# Substitutions in a nanobody against 2'-deoxynucleoside 5'-phosphate N-hydrolase 1

A polar protein surface is difficult to bind, because groups stripped of water need new hydrogen-bond or charge partners. The site on 2'-deoxynucleoside 5'-phosphate N-hydrolase 1 posed this problem: it was largely helical and polar, carried both kinds of charge, and offered little hydrophobic surface beyond one phenylalanine. All structures and effects described here were computed, and none was measured experimentally.

Target sequence: MKIYVCHSSGFDFRKELYEPIRNSFLNTKHEFIFPHEKSNEVFNSKEVIPTCDLVIAEISYPSTGLGIELGWANKDKKRIVLIYRKGSKVSRSLRIVSNDFTEYSNEKDLIKKLESALK

Starting nanobody: QVQLVESGGGLVQAGGSLRLSCAASGFTDDYYAMAWYRQAPGKEREWVAAIAFLTNLTKYADSVKGRFTISRDNAKNTVYLQMNSLKPEDTAVYYCYVRMYTSYWGQGTQVTVSA

This is the structural model for those sequences.
């Protein structure tokens, strides 16, 4: 599958999200699109999201940009998987865009949860 | 620049064994994963097995689990696929694969399993 990964900039997403996925067997089965892997420049997610099979959203940290991308994914009728770290305060209003809320406790658990969600 | 070179393919009778090698060069980091894929004539490429570099965790397709073993030699920067109890349906071109920012494929090595 081709999978877009959206998130806020409020955490070390390269170390905590991108690297764990790149160092997993999931990275050899699916094409993950990371908007800020090469640069911090604005990513054209509006043009990329329609080309993807699925959207994963890390929602532990709120942001306006994350909300906009989720709105686009929902309008395009993409399957959306909402992931969040144990103990974070997530907005349950996001049930408007997806019922798939998946909690993870650490980076190893993140990969296990994504493996189950991407079956 | 990343290069992947497979070797170890050949002709073998059913029930036999082969060991494939994938020599990798041009890597500067070790947080990636590598996989073996295979493609039989007229079919799509099929994911076979993968190994994560930092953890050495392995995963296998159901069709090969228990028969194939993926491993890595960090000193030689080489990934192996030990294929045991080979079946005619294992006949394919075998490719090694890594995805960093972009995808890199080897040229492939032919495995032929005769009845």
């Amino acid at each position: 599958m081709k999978i877009y990964v959206c998130h806020s900039s409020g955490f070390d997403f390269r170390k905590e999200l991108y690297e764990p996925i790149r160092n997993s067997f999931l990275n050899t089965k699916h094409e993950f699109i990371f908007p800020h892997e090469k640069s911090n420049e604005v990513f054209n997610s509006k043009e990329v999201i329609p080309t993807c099979d699925l959207v994963i959203a890390e929602i532990s940290y709120p942001s306006t940009g994350l909300g906009i991308e989720l709105g686009w994914a929902n309008k395009d009728k993409k399957r959306i998987v909402l992931i969040y770290r144990k103990g974070s305060k997530v907005s349950r209003s996001l049930r408007i865009v997806s019922n798939d809320f998946t909690e993870y406790s650490n980076e190893k658990d993140l990969i296990k949860k994504l493996e189950s969600a991407l079956k | 620049q990343v290069q992947l070179v497979e070797s170890g393919g050949g002709l073998v009778q059913a029930g036999g064994s082969l060991r494939l090698s994938c020599a990798a060069s041009g890597f500067t980091d070790d947080y990636y994963a590598m996989a073996w894929y295979r493609q039989a004539p007229g079919k799509e490429r099929e994911w076979v097995a993968a190994i994560a570099f930092l953890t050495n965790l392995t995963k296998y397709a159901d069709s090969v689990k228990g028969r194939f073993t993926i491993s890595r030699d960090n000193a030689k920067n080489t990934v192996y696929l030990q294929m045991n109890s080979l079946k005619p349906e294992d006949t394919a071109v075998y490719y090694c694969y890594v995805r960093m920012y972009t995808s890199y494929w080897g040229q492939g090595t032919q495995v032929t399993v005769s009845a």

Numbering runs sequentially along each chain and follows no antibody scheme. Each step made several simultaneous substitutions in the binding loops (CDRs) of the incumbent, the best nanobody so far, so no single substitution was isolated.

## Step 1: tyrosine 32 to asparagine, alanine 52 to glutamine, arginine 99 to asparagine, methionine 100 to aspartate

The modelled interaction became much weaker, and the variant could not be placed reliably. Binder Arg99 in CDR3 had lain along target Asn27 and Glu31, a reach that asparagine probably could not match. Glutamine may also have crowded the spot where binder Ala52 met target Asn23.

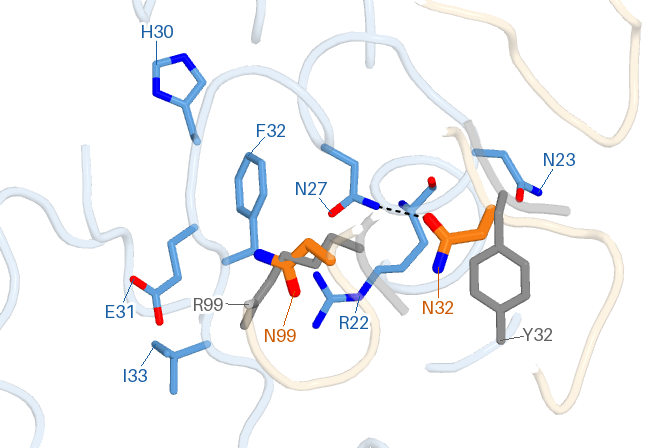
Arginine 99 to asparagine and tyrosine 32 to asparagine near target Arg22, Asn27 and Glu31, with old side chains gray, new ones orange and target residues blue. Here and below, any dashes link polar atoms that lie close in one sampled model; the text goes by what most predictions agree on, which may be fewer bonds.

## Step 2: alanine 35 to valine, phenylalanine 53 to arginine, threonine 55 to valine, tyrosine 101 to phenylalanine

These substitutions greatly weakened the modelled interaction and left no dependable pose. Binder Ala35 had rested against target Thr28, where branched valine may not have fitted. Binder Tyr101, against target Lys38, kept its ring but lost its hydroxyl.

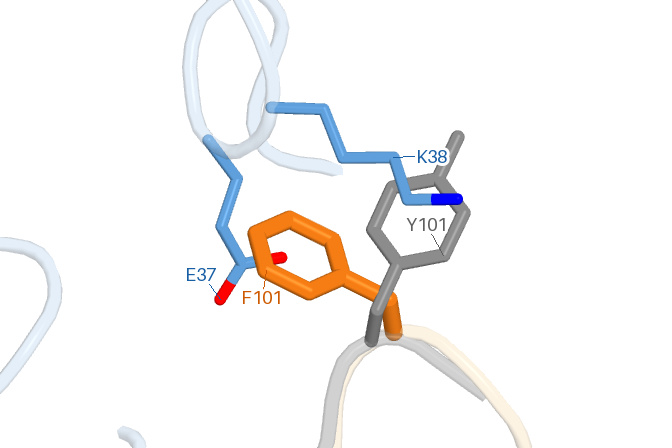
Tyrosine 101 to phenylalanine, overlaid on the incumbent's pose, with target Glu37 and Lys38.

## Step 3: tyrosine 31 to tryptophan, tyrosine 32 to valine, methionine 34 to tyrosine, phenylalanine 53 to valine

The modelled interaction was far weaker, with the binding position uncertain. Binder Tyr31 had leaned on target Glu19 and Arg22, and the backbones of binder residues 31 and 53 had hydrogen-bonded to target Asn23. Reshaping three CDR1 side chains together may have disturbed this arrangement.

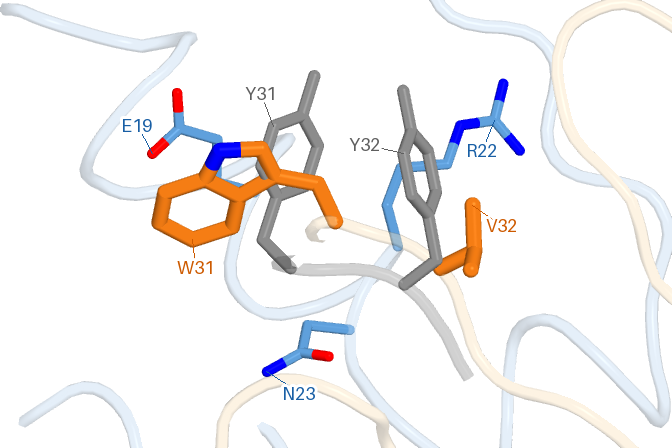
Tyrosine 31 to tryptophan and tyrosine 32 to valine, with target Glu19, Arg22 and Asn23.

## Step 4: tyrosine 31 to serine, alanine 52 to serine, leucine 54 to arginine, methionine 100 to leucine

The modelled interaction grew stronger, and this variant became the incumbent. In CDR2, the binder's new Ser52 hydrogen-bonded to the backbone of target Asn23, which alanine had merely rested against. Binder Arg54 stayed against that asparagine and formed a salt bridge with target Glu107, something leucine could not do.

These polar gains apparently outweighed the losses. Binder Ser31 gave up tyrosine's contacts with target Glu19 and Arg22, and backbone hydrogen bonds from binder residues 31, 33, 53, 54 and 100 disappeared.

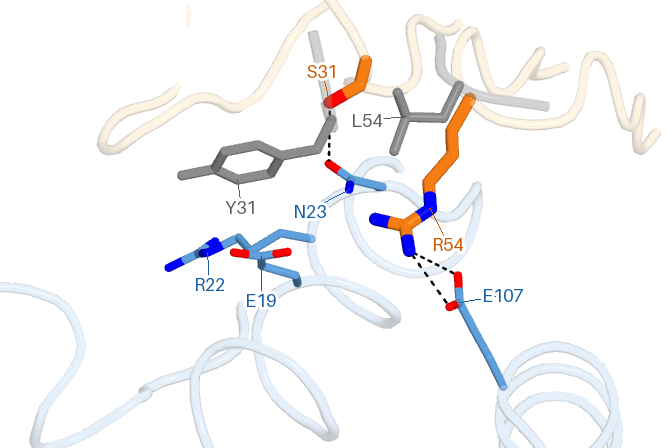
Leucine 54 to arginine and tyrosine 31 to serine, with target Glu19, Arg22, Asn23 and Glu107.

## Step 5: aspartate 30 to arginine, alanine 33 to tyrosine, serine 52 to valine, phenylalanine 53 to leucine

A much weaker modelled interaction resulted, without a credible pose. Binder Ala33 had sat close to target residues 22 to 25 and Thr28, probably leaving too little room for tyrosine. Valine also removed the hydroxyl through which binder Ser52 had bonded to target Asn23.

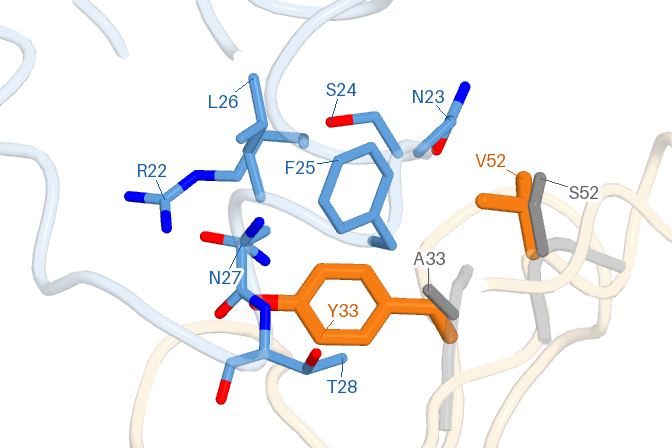
Alanine 33 to tyrosine and serine 52 to valine, overlaid on the incumbent's pose, with target Arg22 through Thr28.

## Step 6: serine 52 to asparagine, leucine 57 to aspartate, leucine 100 to isoleucine, serine 103 to alanine

This combination made the modelled interaction much weaker. Binder Asn52 kept the hydrogen bond to target Asn23, and both it and binder Asp57 now met target Phe25, an aromatic face poorly suited to a carboxylate. Binder Arg54 lifted off target Asn23, and binder Arg99 lost the incumbent's salt bridge to target Glu31. The added contacts apparently did not compensate.

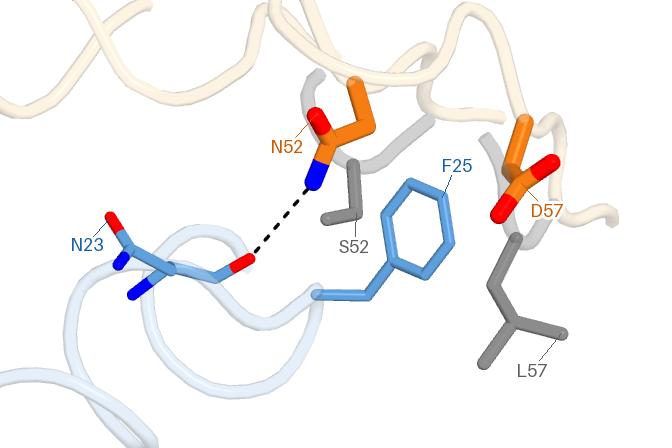
Serine 52 to asparagine and leucine 57 to aspartate, with target Asn23 and Phe25.

## Step 7: aspartate 29 to phenylalanine, leucine 100 to methionine, tyrosine 101 to glycine, serine 103 to alanine

The modelled interaction was essentially unchanged, and the incumbent stayed. Glycine removed binder Tyr101's contacts with target Glu37 and Lys38, while the other substituted residues made no lasting contact. Binder Ala33 regained its backbone hydrogen bond with target Arg22, and binder Ser52 switched to the backbone of target Phe25. Either the tyrosine contributed little or the other changes offset its loss.

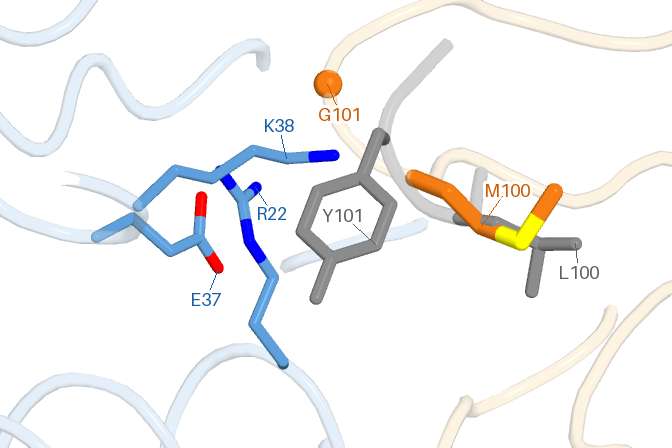
Tyrosine 101 to glycine and leucine 100 to methionine, with target Arg22, Glu37 and Lys38.

## Step 8: alanine 33 to threonine, arginine 54 to glutamine, leucine 100 to tryptophan, tyrosine 101 to histidine

The modelled interaction weakened sharply, and no trustworthy complex emerged. Neutral glutamine could not replace binder Arg54 in its salt bridge with target Glu107. Threonine also added a branch at the closely surrounded binder position 33, and either change could have contributed.

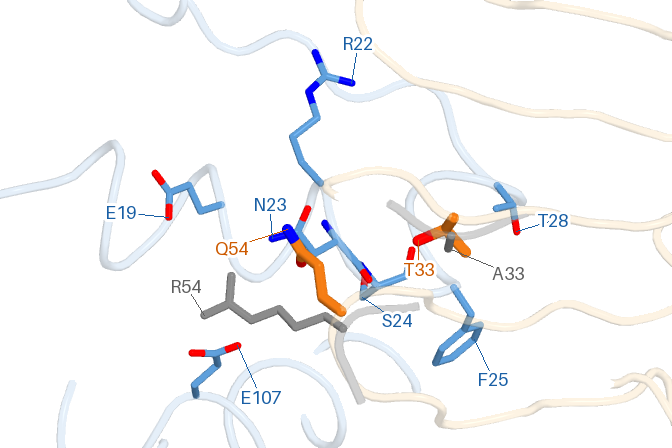
Alanine 33 to threonine and arginine 54 to glutamine, overlaid on the incumbent's pose, with target residues including Arg22, Phe25 and Glu107.

## Step 9: tyrosine 32 to phenylalanine, alanine 33 to proline, tyrosine 97 to phenylalanine, arginine 99 to isoleucine

Here the modelled interaction was far weaker. Packing increased, with binder Phe32 against target Arg22 and binder Pro33 against target residues 23 to 25, while binder Phe97 stayed on target Thr28. However, binder Ile99 could not pair with the charge of target Glu31, and the polar links from binder Ser52 to target Asn23 and binder Arg54 to target Glu107 broke. Nonpolar contact seemed a poor exchange for these bonds.

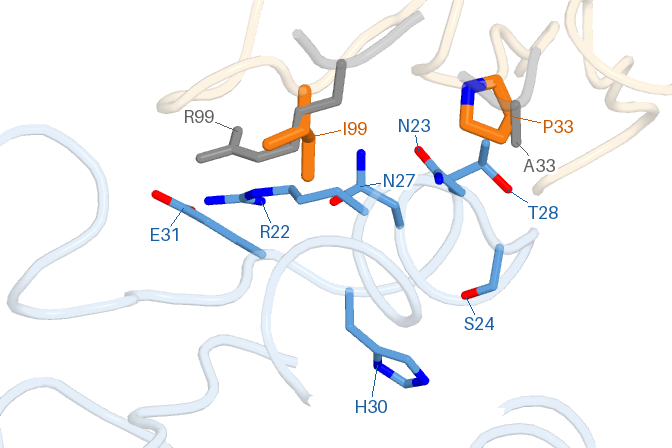
Arginine 99 to isoleucine and alanine 33 to proline, with target residues including Asn23, Asn27 and Glu31.

## Step 10: alanine 33 to proline, arginine 54 to methionine, arginine 99 to proline, tyrosine 101 to arginine

The variant had a much weaker modelled interaction and no well-defined position. It lacked both arginines that had paired with target Glu107 and Glu31. Proline has no backbone NH and restricts loop shape, so it may also have disrupted the backbone hydrogen bond from binder residue 99 to target Asn27.

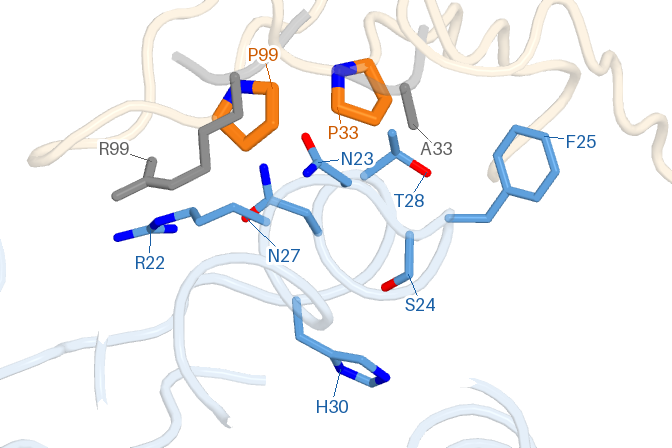
Arginine 99 to proline and alanine 33 to proline, with target residues including Arg22, Asn27 and Thr28.

## Step 11: tyrosine 32 to leucine, methionine 34 to valine, lysine 59 to arginine, arginine 99 to serine

The modelled interaction became weaker. Binder Arg59 preserved lysine's contact with target Phe25 and salt bridge to target Glu115, and binder residues 32 and 34 remained marginal. Binder Ser99 kept the backbone bond to target Asn27 and gained a hydrogen bond to target Arg22. It no longer reached target Glu31, which was a plausible source of the decline.

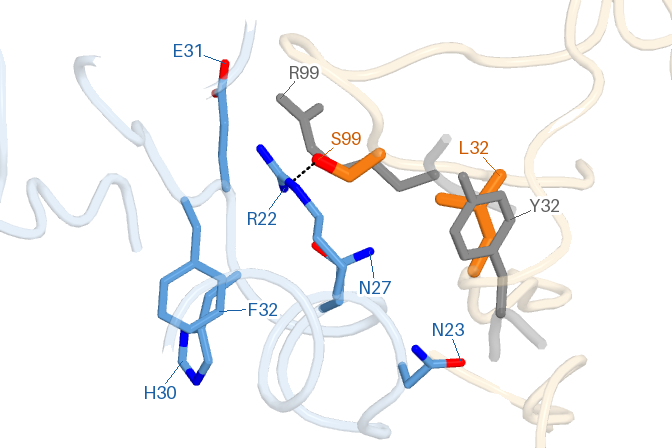
Arginine 99 to serine and tyrosine 32 to leucine, with target residues including Arg22, Asn27 and Glu31.

## Step 12: serine 31 to glutamine, alanine 50 to isoleucine, arginine 54 to lysine, leucine 100 to tryptophan

These changes left the modelled interaction far weaker and the pose unresolved. Binder Ala50 had fitted against target Phe25 and Thr28, where isoleucine was probably too bulky. Lysine preserved the charge at binder position 54, but whether it could pair with target Glu107 remained unknown.

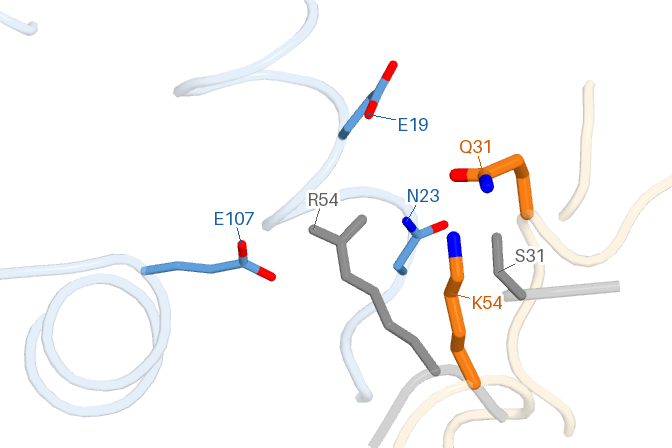
Arginine 54 to lysine and serine 31 to glutamine, overlaid on the incumbent's pose, with target Glu19, Asn23 and Glu107.

## Step 13: aspartate 29 to phenylalanine, serine 52 to aspartate, asparagine 56 to glycine, leucine 100 to isoleucine

A weaker modelled interaction followed. Binder Asp52 lost serine's hydrogen bond to the backbone of target Asn23, plausibly because a carboxylate cannot donate to a carbonyl oxygen. Binder residues 29 and 56 stayed clear of the target, and residue 100 still only grazed target Arg22.

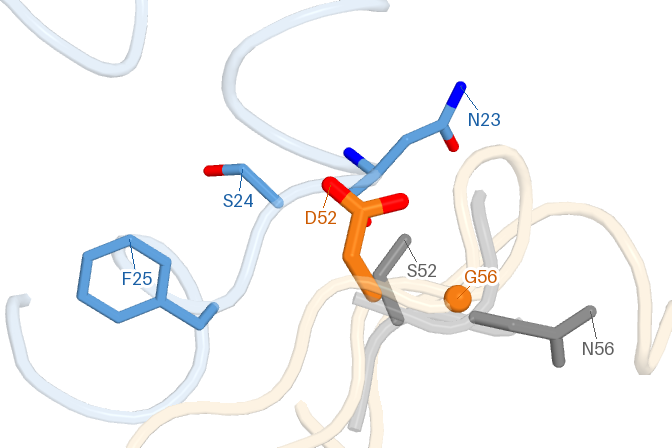
Serine 52 to aspartate and asparagine 56 to glycine, with target Asn23, Ser24 and Phe25.

## Step 14: serine 31 to arginine, alanine 35 to glycine, alanine 50 to serine, leucine 100 to threonine

The modelled interaction became much weaker, and no reliable pose was found. Glycine removed the methyl that binder Ala35 had placed against target Thr28, and serine put a hydroxyl where binder Ala50 had met target Phe25 and Thr28. Together with steps 2 and 12, this suggested a close nonpolar fit.

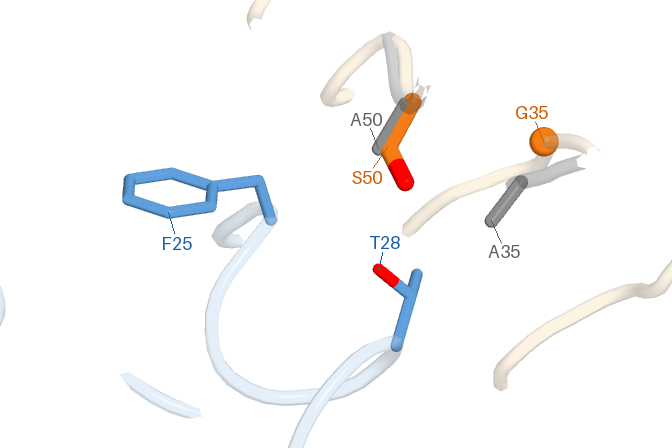
Alanine 50 to serine and alanine 35 to glycine, overlaid on the incumbent's pose, with target Phe25 and Thr28.

## Step 15: alanine 33 to serine, methionine 34 to threonine, arginine 54 to glutamine, leucine 100 to glutamate

This set greatly weakened the modelled interaction, leaving the nanobody's placement in doubt. Glutamine again removed the charge facing target Glu107, and serine added polarity at the confined binder position 33. Binder Glu100 might have complemented nearby target Arg22, but no benefit was evident.

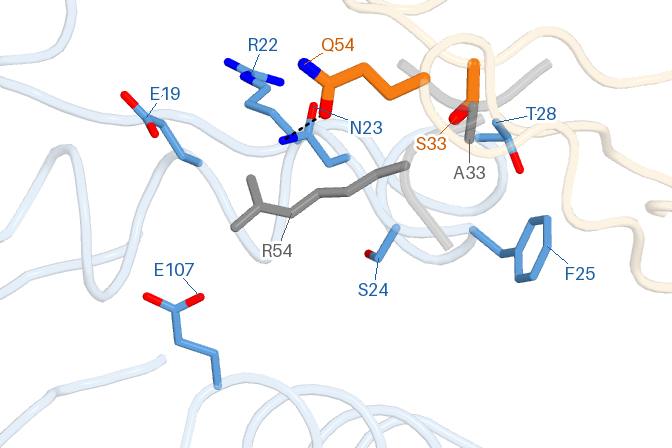
Alanine 33 to serine and arginine 54 to glutamine, with target residues including Arg22, Asn23 and Glu107.

## Step 16: aspartate 29 to phenylalanine, aspartate 30 to isoleucine, phenylalanine 53 to isoleucine, serine 103 to alanine

The modelled interaction became much stronger, and this variant replaced the incumbent. Direct contacts explained little: the old side chains had no persistent target contact, the new isoleucines only brushed target Asn23, and binder Phe29 and Ala103 stayed clear.

Elsewhere, binder Ala33 recovered its backbone hydrogen bond with target Arg22 and settled against target Ser24, while binder Trp47 moved from target Phe25 to Thr28. Binder Arg99 left the like-charged target Arg22 and stopped packing against target Asn27. The loops may have seated better, although step 7 showed some of these shifts without a net gain.

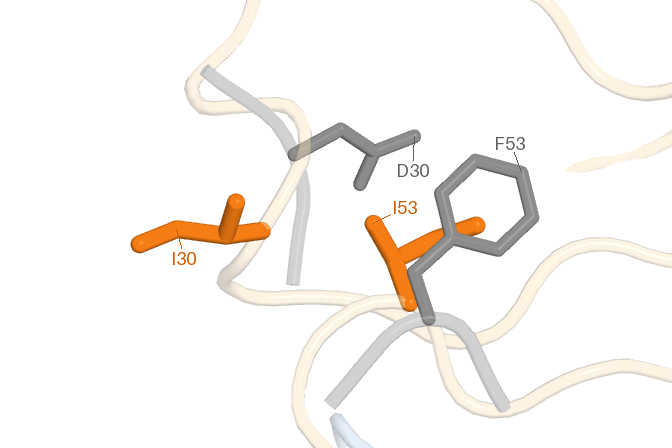
Aspartate 30 to isoleucine and phenylalanine 53 to isoleucine, with no target residue close enough to be drawn.

## The resulting design

The best design combined the substitutions of steps 4 and 16. Its interface was predicted with confidence, and its modelled interaction was far stronger than that of the starting nanobody.

Final sequence: QVQLVESGGGLVQAGGSLRLSCAASGFTFISYAMAWYRQAPGKEREWVAAISIRTNLTKYADSVKGRFTISRDNAKNTVYLQMNSLKPEDTAVYYCYVRLYTAYWGQGTQVTVSA

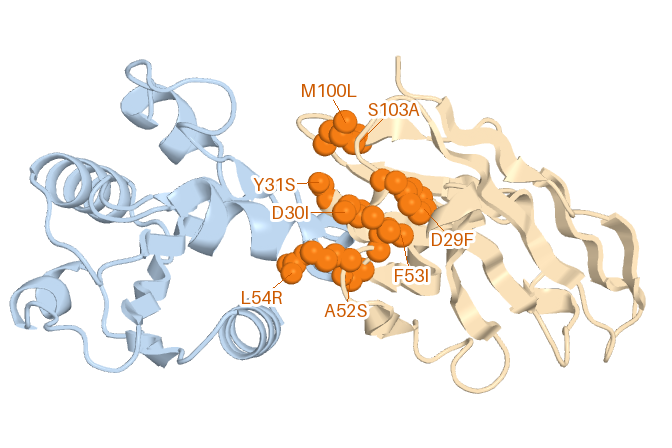
The final complex, with the target pale blue, the binder pale orange and side chains that differ from the start as orange spheres.

## What the target wants from a binder

The predictions favored a close fit around target Arg22 through Thr28. Small alanines at binder positions 33, 35 and 50 provided it, and every variant replacing one had a much weaker modelled interaction. Binder Tyr37, Trp47 and Tyr97 surrounded target Thr28, while binder Tyr32 lay against target Arg22. At binder position 52, a small hydrogen-bond donor, serine, suited target Asn23.

Long, positively charged side chains were favored around this core: binder Arg54 paired with target Glu107, Lys59 paired with target Glu115, and Arg99 lay against target Glu31. Binder Tyr101 appeared less critical, and hydrophobic residues at binder positions 29, 30 and 53 accompanied the largest predicted gain despite little direct contact.

The predictions disfavored altering the three alanines, replacing binder Arg54 or Arg99, placing aspartate at binder position 52 or 57, and trading polar bonds for extra packing. Because the substitutions came in groups, each of these preferences remained an inference.